Editing a nanobody against Spore-associated protein A

The target is Spore-associated protein A from Streptosporangiales, or possibly one domain of it: MSLRTKIQAGLTCAVITAATVMTAANPAAATGGTCGSGYNFLKSYPLKSVFSSSIPGELSIYYNSSTGKNCAITRAKAAWDGKAQNIYVSLSDGGSPAALDPPAGSSKNYRYYAGPVYKYLKGKCVYAIGYLEYGGISYSAHAYEVHCG

The starting nanobody, numbered sequentially rather than by an antibody scheme: QVQLQESGGGLVMTGGSLRLSCAVSGRTFILTMVAWFRQAPGKEREFVSGMNWIFGSTYSADSVKDRFTISRDKTKNTVYLQMNSLKPEDTAVYYCAAAPFFSLGTIYRPEYYDYWGQGTQVTVSS

The two are predicted to dock like this:
Amino acid sequence: MSLRTKIQAGLTCAVITAATVMTAANPAAATGGTCGSGYNFLKSYPLKSVFSSSIPGELSIYYNSSTGKNCAITRAKAAWDGKAQNIYVSLSDGGSPAALDPPAGSSKNYRYYAGPVYKYLKGKCVYAIGYLEYGGISYSAHAYEVHCG
Amino acid sequence: QVQLQESGGGLVMTGGSLRLSCAVSGRTFILTMVAWFRQAPGKEREFVSGMNWIFGSTYSADSVKDRFTISRDKTKNTVYLQMNSLKPEDTAVYYCAAAPFFSLGTIYRPEYYDYWGQGTQVTVSS
Repeated sequence: MSLRTKIQAGLTCAVITAATVMTAANPAAATGGTCGSGYNFLKSYPLKSVFSSSIPGELSIYYNSSTGKNCAITRAKAAWDGKAQNIYVSLSDGGSPAALDPPAGSSKNYRYYAGPVYKYLKGKCVYAIGYLEYGGISYSAHAYEVHCG
Repeated sequence: QVQLQESGGGLVMTGGSLRLSCAVSGRTFILTMVAWFRQAPGKEREFVSGMNWIFGSTYSADSVKDRFTISRDKTKNTVYLQMNSLKPEDTAVYYCAAAPFFSLGTIYRPEYYDYWGQGTQVTVSS
């Protein structure tokens, strides 16, 4: 069981003070998948399947101009939180190695989000996969050769 | 787009073993599923064993699940089918197939696989 699958159990009980209440609001954002300071949103890609018209999640891509890094996160939409399974994100320049979450060979079953993952891609095109399963169906987004710059 | 090339077929005695290979090349980034199918003379293609390309989860037909094992070498983009305790009814052309989408209700259905190899003959003699 990963920290992400236990969000409701772990962090909400620790935050009681006014200053820590601001920090407590941040733990929900941190556990809800965030790239951290300096990352600006670029685009979201809906997770789709040819077997269903549902769109249970999205792949979101971000960029930090100070570091030249992209960040990617795959998130279930609110109606699928805890119902989605095997959430996954990858980020690369189209080659190997990709930044992955869960890592290669992992048996972790993420139910809310995967990532953040980071890759230095300044001056390069972004290749990213967002993926999840629901009701025995895979849903994916394949950002292929995007955000080149 | 995606190319699949099988190898490792041949003639083997009942009770013997073979290992089939499927080399996967091209735009492999788009794949979600790779599977083995087989077709005996006069029969339709049938699902043998498959692997989720992203997570490595495996699925096998009940008739082979105790004897055949699907696996992958990520460094070579190669999928293997280890076939043990072979029987004459395993005689068939074995095909590697791949798809960009996955559904548990359709993994055994050949029509949901977009990319196919040319096949490799496996013959199990008495």

All structures and binding changes described here were predicted by a computational model, and none was measured.

The first candidate carried F55V in CDR2, and predicted affinity rose. The binder's F55 had rested against target residues N86, Y88, P102 and Y131. Valine kept the two tyrosines and gave up the rest, while the binder's F101 lost touch with target S49. Lost contacts do not explain a gain, though a compact hydrophobic side chain may fit beside these tyrosines more easily than a phenyl ring. This candidate replaced the starting design as the reference, the design against which new edits were judged.

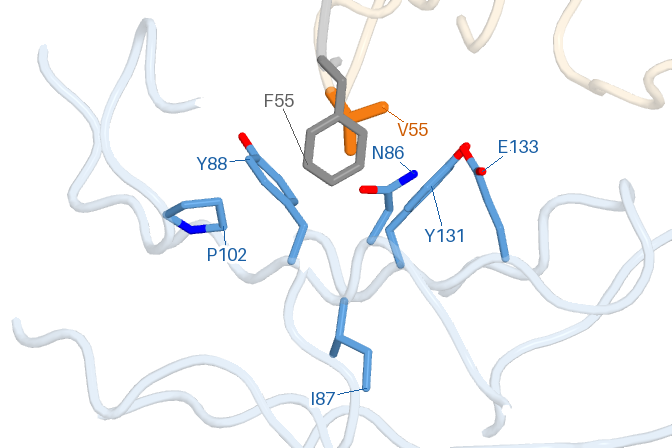
F55V near target N86, Y88, P102 and Y131, with the old side chain in gray, the new one in orange and target residues in blue. In every panel, a dashed line is a polar contact in that particular model; the text goes by what most predictions agree on, which may be fewer bonds.

I54N changed the neighboring CDR2 residue, and the modelled interface deteriorated sharply. I54 had lain against target Y88, I129 and Y131, a patch of aromatic and aliphatic side chains on the target's strands. With asparagine, the model could not place the nanobody reliably. Asparagine is close to isoleucine in size, but its amide needs hydrogen-bond partners to make up for leaving water, and this patch probably offered too few. The edit was dropped.

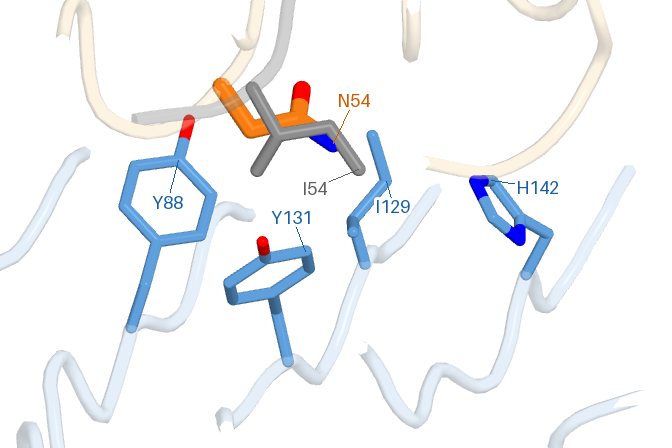
I54N laid onto the reference's pose, with target Y88, I129, Y131 and H142.

With F29W/I54S/F102L, one edit in each CDR, predicted affinity fell steeply. In the reference, the binder's F29 covered target Y127, I129, H142, A143 and Y144, and formed a backbone hydrogen bond to H142. I54 occupied its hydrophobic patch, and F102 lay against target S138, hydrogen-bonded to it through the backbone. The candidate had no dependable binding pose, so its new contacts could not be read. Serine at 54 repeated the polar-for-hydrophobic swap of the previous candidate, but the larger ring at 29 or the missing ring at 102 could also have contributed. None was kept.

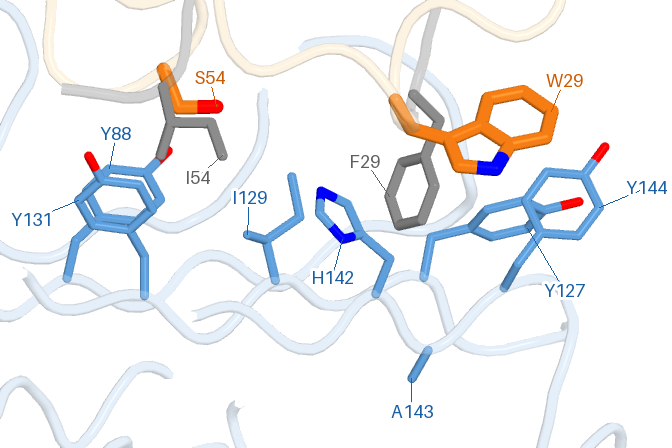
F29W and I54S laid onto the reference's pose, among target Y88, Y127, I129, Y131, H142 and Y144.

Next came I30F in CDR1, which brought a large rise in predicted affinity. Isoleucine had only grazed target H142, whereas phenylalanine settled against both H142 and Y144. A longer, flat side chain was likely better able to reach and cover these two rings. Elsewhere, the binder's F102 gained a contact with target E133, its F29 lost the backbone hydrogen bond to H142, and its I54 no longer met target I129. The gains evidently outweighed those losses, and the candidate, now carrying I30F/F55V, became the reference.

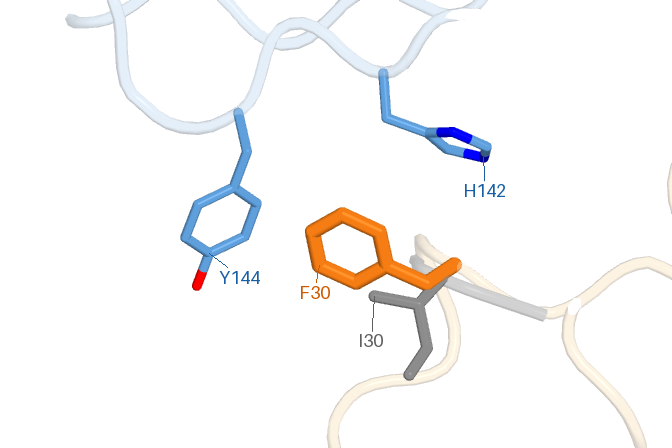
I30F beside target H142 and Y144.

F30V edited the same position again, and predicted affinity dropped sharply. Valine lost target Y144 and merely brushed H142, much as isoleucine had. The binder's F102 also let go of target E133, while the backbone hydrogen bond from F29 to H142 returned. This near reversal of the previous step suggested that hydrophobicity alone was insufficient at position 30, and that covering both target rings mattered more than that hydrogen bond. The reference kept F30.

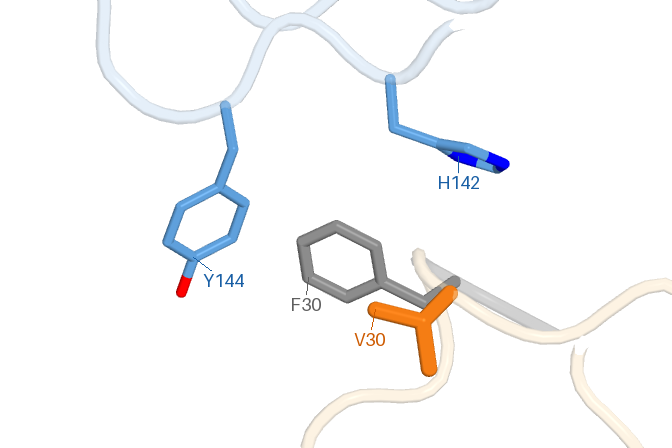
F30V beside target H142 and Y144.

The candidate F30V/I54R/V55L made the modelled interface far worse. It replaced the ring that bridged target H142 and Y144, along with both CDR2 side chains that leaned on target Y88 and Y131, and no trustworthy pose emerged. F30V had already been costly by itself, and arginine at 54 plausibly added to the damage by bringing a charge to a hydrophobic patch. Nothing separate could be learned about leucine at 55. All three edits were discarded.

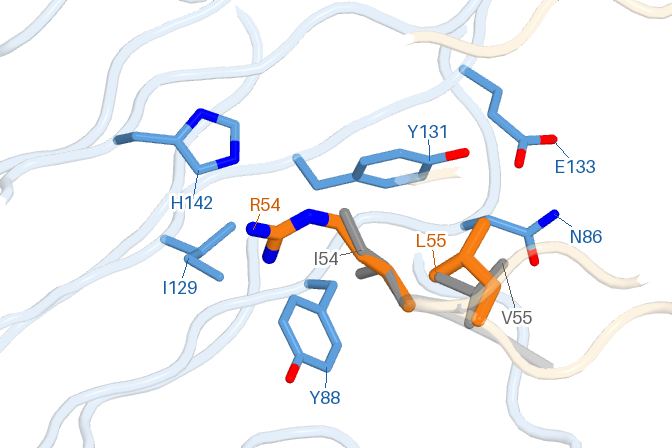
I54R and V55L laid onto the reference's pose, near target N86, Y88, I129 and Y131.

R27G/F29Y/F30N reworked CDR1, and predicted affinity fell by a wide margin. The binder's R27 had lain against target Y144, and glycine made no lasting contact in its place. Tyrosine at 29 kept Y144 and formed a backbone hydrogen bond to H142, but lacked the close fit that phenylalanine had with target Y127, I129, H142 and A143. Asparagine at 30 scarcely reached H142. The loop as a whole had surrendered much of its hold on the target, a likely cause that could not be divided among the three edits. The reference stood.

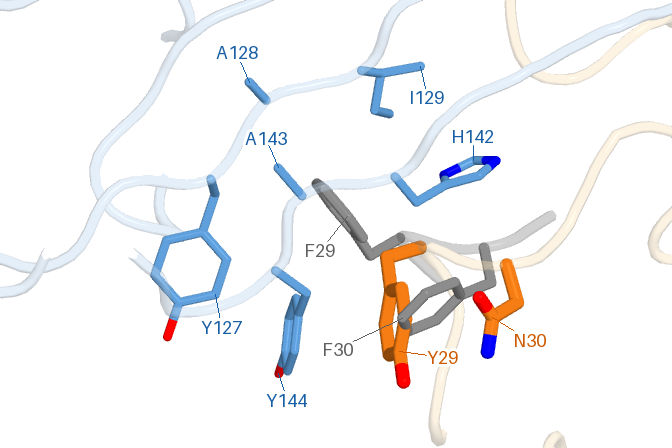
F29Y and F30N near target Y127, I129, H142, A143 and Y144.

F101Y, in CDR3, left predicted affinity essentially unchanged. Both rings sat against V50 and F51 in a target loop. Tyrosine is phenylalanine with an added hydroxyl, and that group appeared to find room without finding a useful partner. With nothing gained, the reference retained F101.

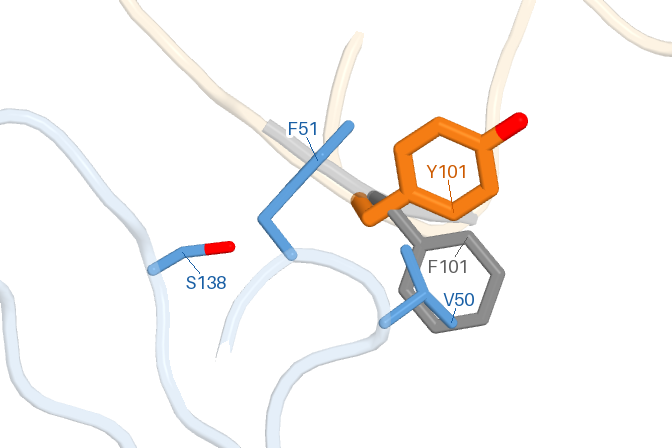
F101Y with target V50, F51 and S138.

Predicted affinity fell with N52R in CDR2. Asparagine had formed a hydrogen bond to target Y131, and the longer arginine instead made a salt bridge with target E133. The surrounding contacts shifted too. The binder's T32 gained target Y131 and S138, and its V55 exchanged Y88 for N86, while F29 lost target A143 and F30 lost target Y144. An exposed salt bridge often yields little, because water already serves both charges well, and this one probably failed to repay the lost hydrogen bond and the loosened CDR1. N52 stayed.

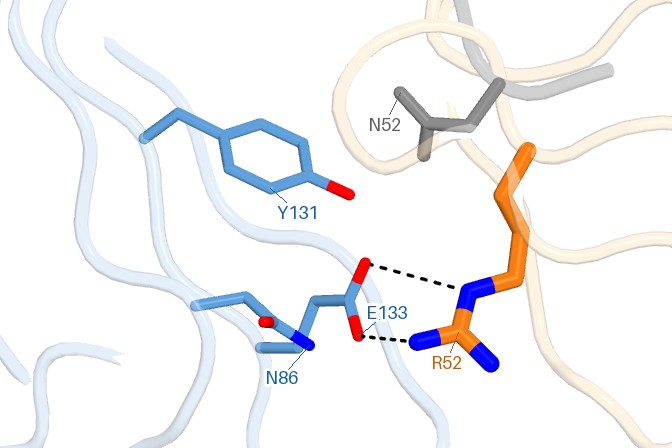
N52R near target N86, Y131 and E133.

Under R27V/F30W/L104V, the modelled interface deteriorated. Valine at 27 did not maintain arginine's contact with target Y144. Tryptophan at 30 still met target H142 and Y144, and valine at 104 in CDR3 preserved both the contact with target G136 and the hydrogen bond between their backbones. The loss at 27 was the visible change, although the bulkier ring at 30 or the shorter side chain at 104 might have fitted less well despite keeping the same partners. The edits were not carried forward.

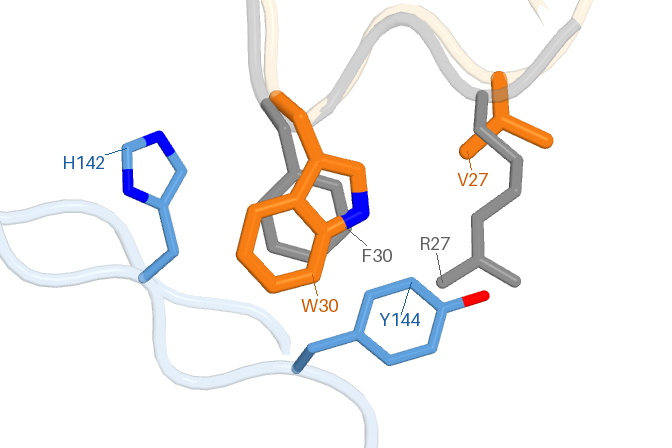
F30W and R27V beside target H142 and Y144.

F30L/V55F/F101Y produced a large fall in predicted affinity. Leucine at 30 reached target H142 but not Y144. As with valine there, the binder's F29 regained its backbone hydrogen bond and its F102 lost target E133. Phenylalanine at 55 added target N86 to Y88 and Y131, and tyrosine at 101 added target S49 to V50 and F51. Since F101Y alone had been neutral, the likelier causes were the missing ring at 30 and the reversal of the favorable F55V edit. Touching more of the target did not compensate, and the reference was unchanged.

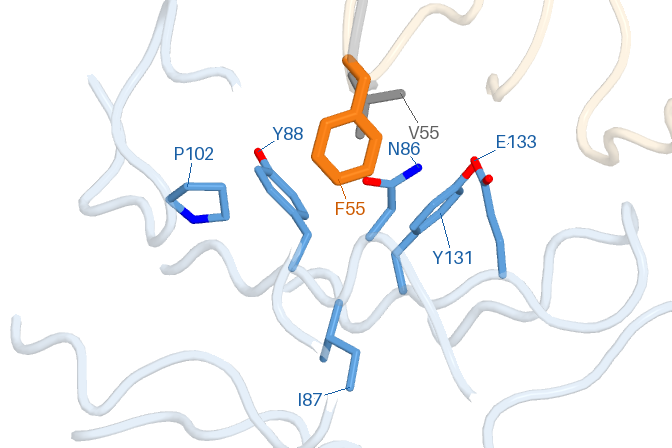
V55F with the reference laid onto the candidate's pose, near target N86, Y88, P102 and Y131.

With F102Y/I107L/Y112H, all in CDR3, the modelled interface improved. Tyrosine at 102 kept the backbone hydrogen bonds to target S138 and the contacts with E133 and S138, and extended to target G136 and I137. Neither isoleucine nor leucine at 107 engaged the target consistently, and histidine at 112 lay against target F51 as tyrosine had. Meanwhile the binder's V55 lost target Y88, and its T106 slipped away from F51. The broader reach of Y102, whose hydroxyl may suit this partly polar surface, was a plausible source of the gain, but no edit was tested alone. All three entered the new reference.

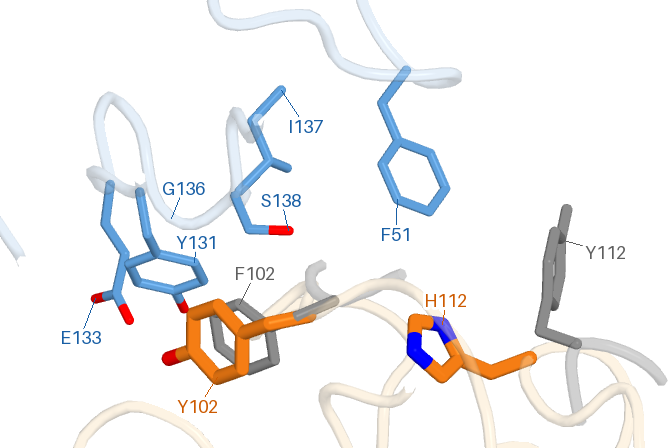
F102Y and Y112H with target F51, E133, G136, I137 and S138.

F101I/L104F/T106I also changed CDR3, and predicted affinity dropped steeply. In the reference, the binder's F101 rested on target V50 and F51, L104 lay against target G136 with a hydrogen bond between their backbones, and T106 only skimmed F51. The model found no convincing placement for the candidate. Removing the ring at 101 or crowding G136 with a new one could each have unsettled the loop, but without a pose these remained guesses. The candidate was set aside.

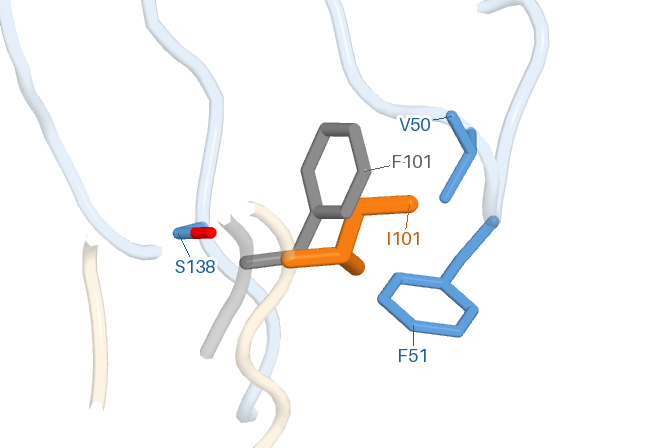
F101I laid onto the reference's pose, with target V50, F51 and S138.

The single CDR1 edit F29T caused the modelled interface to deteriorate severely. Phenylalanine had spread across target Y127, A128, I129, H142, A143 and Y144, while threonine made only glancing contact with I129, H142 and Y144. A short, partly polar side chain presumably left this broad, largely hydrophobic site unfilled. Because nothing else was edited, the result pointed to F29 as an anchor, and it was retained.

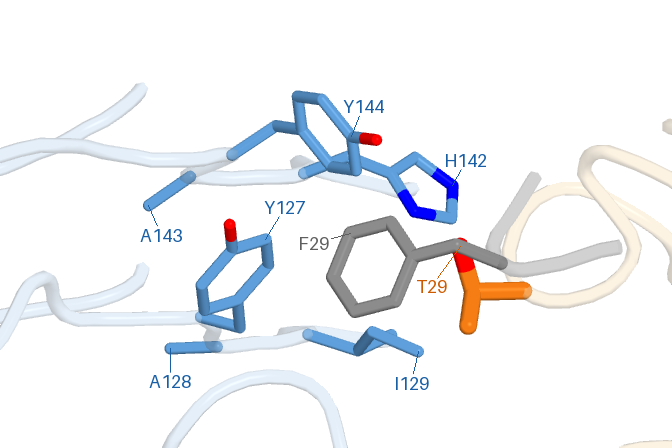
F29T among target Y127, A128, I129, H142, A143 and Y144.

H112L in CDR3 lowered predicted affinity greatly. Histidine had lain against target F51, but leucine made no persistent contact with the target, and the binder's Y102 also lost target I137. Both tyrosine and histidine had reached F51 from this position, so a flat ring seemed to matter more than hydrophobicity, perhaps also by steadying the rest of the loop. The reference kept H112.

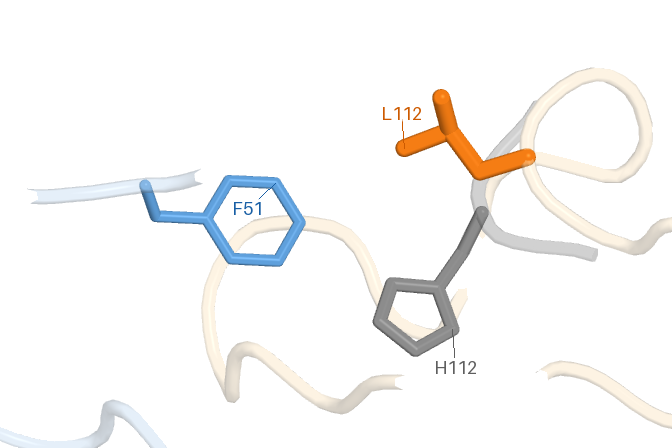
H112L beside target F51.

The best design overall was therefore the reference carrying I30F/F55V/F102Y/I107L/Y112H. Its predicted affinity was far above that of the starting nanobody, and its interface was modelled with confidence.

Its sequence: QVQLQESGGGLVMTGGSLRLSCAVSGRTFFLTMVAWFRQAPGKEREFVSGMNWIVGSTYSADSVKDRFTISRDKTKNTVYLQMNSLKPEDTAVYYCAAAPFYSLGTLYRPEHYDYWGQGTQVTVSS

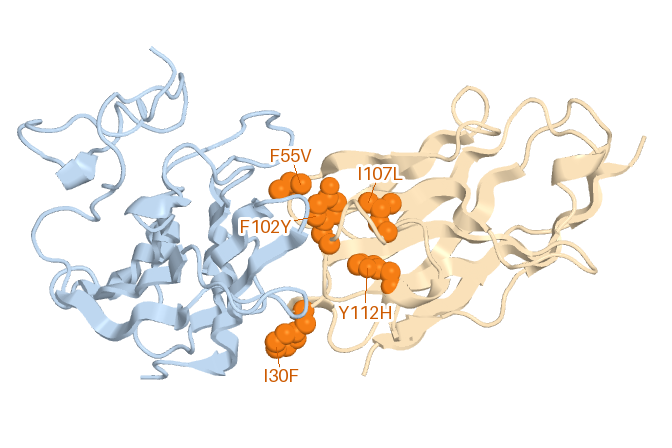
The whole final complex, with the target in pale blue, the binder in pale orange and the side chains that differ from the start as orange spheres.

Against this target, the predictions favored aromatic rings in CDR1: phenylalanine at binder position 29 to fill the site around target Y127, I129, H142 and Y144, and another at 30 to span H142 and Y144. In CDR2, they favored hydrophobic isoleucine at 54 against target Y88 and Y131, compact valine at 55, and asparagine at 52 to hydrogen-bond with Y131. In CDR3, the preferred design held target F51 with rings at 101 and 112, and phenylalanine or tyrosine served equally at 101. It also paired the backbone of residues 102 and 104 with target S138 and G136, with tyrosine at 102 supported only as part of a combined edit.

The predictions argued against a small side chain at 29, aliphatic ones at 30, leucine at 112, a polar residue at 54, and trading the hydrogen bond at 52 for a salt bridge. More tentatively, they discouraged removing the binder's R27. Overall, they favored side chains shaped to fit the target's exposed rings over added bulk or charge.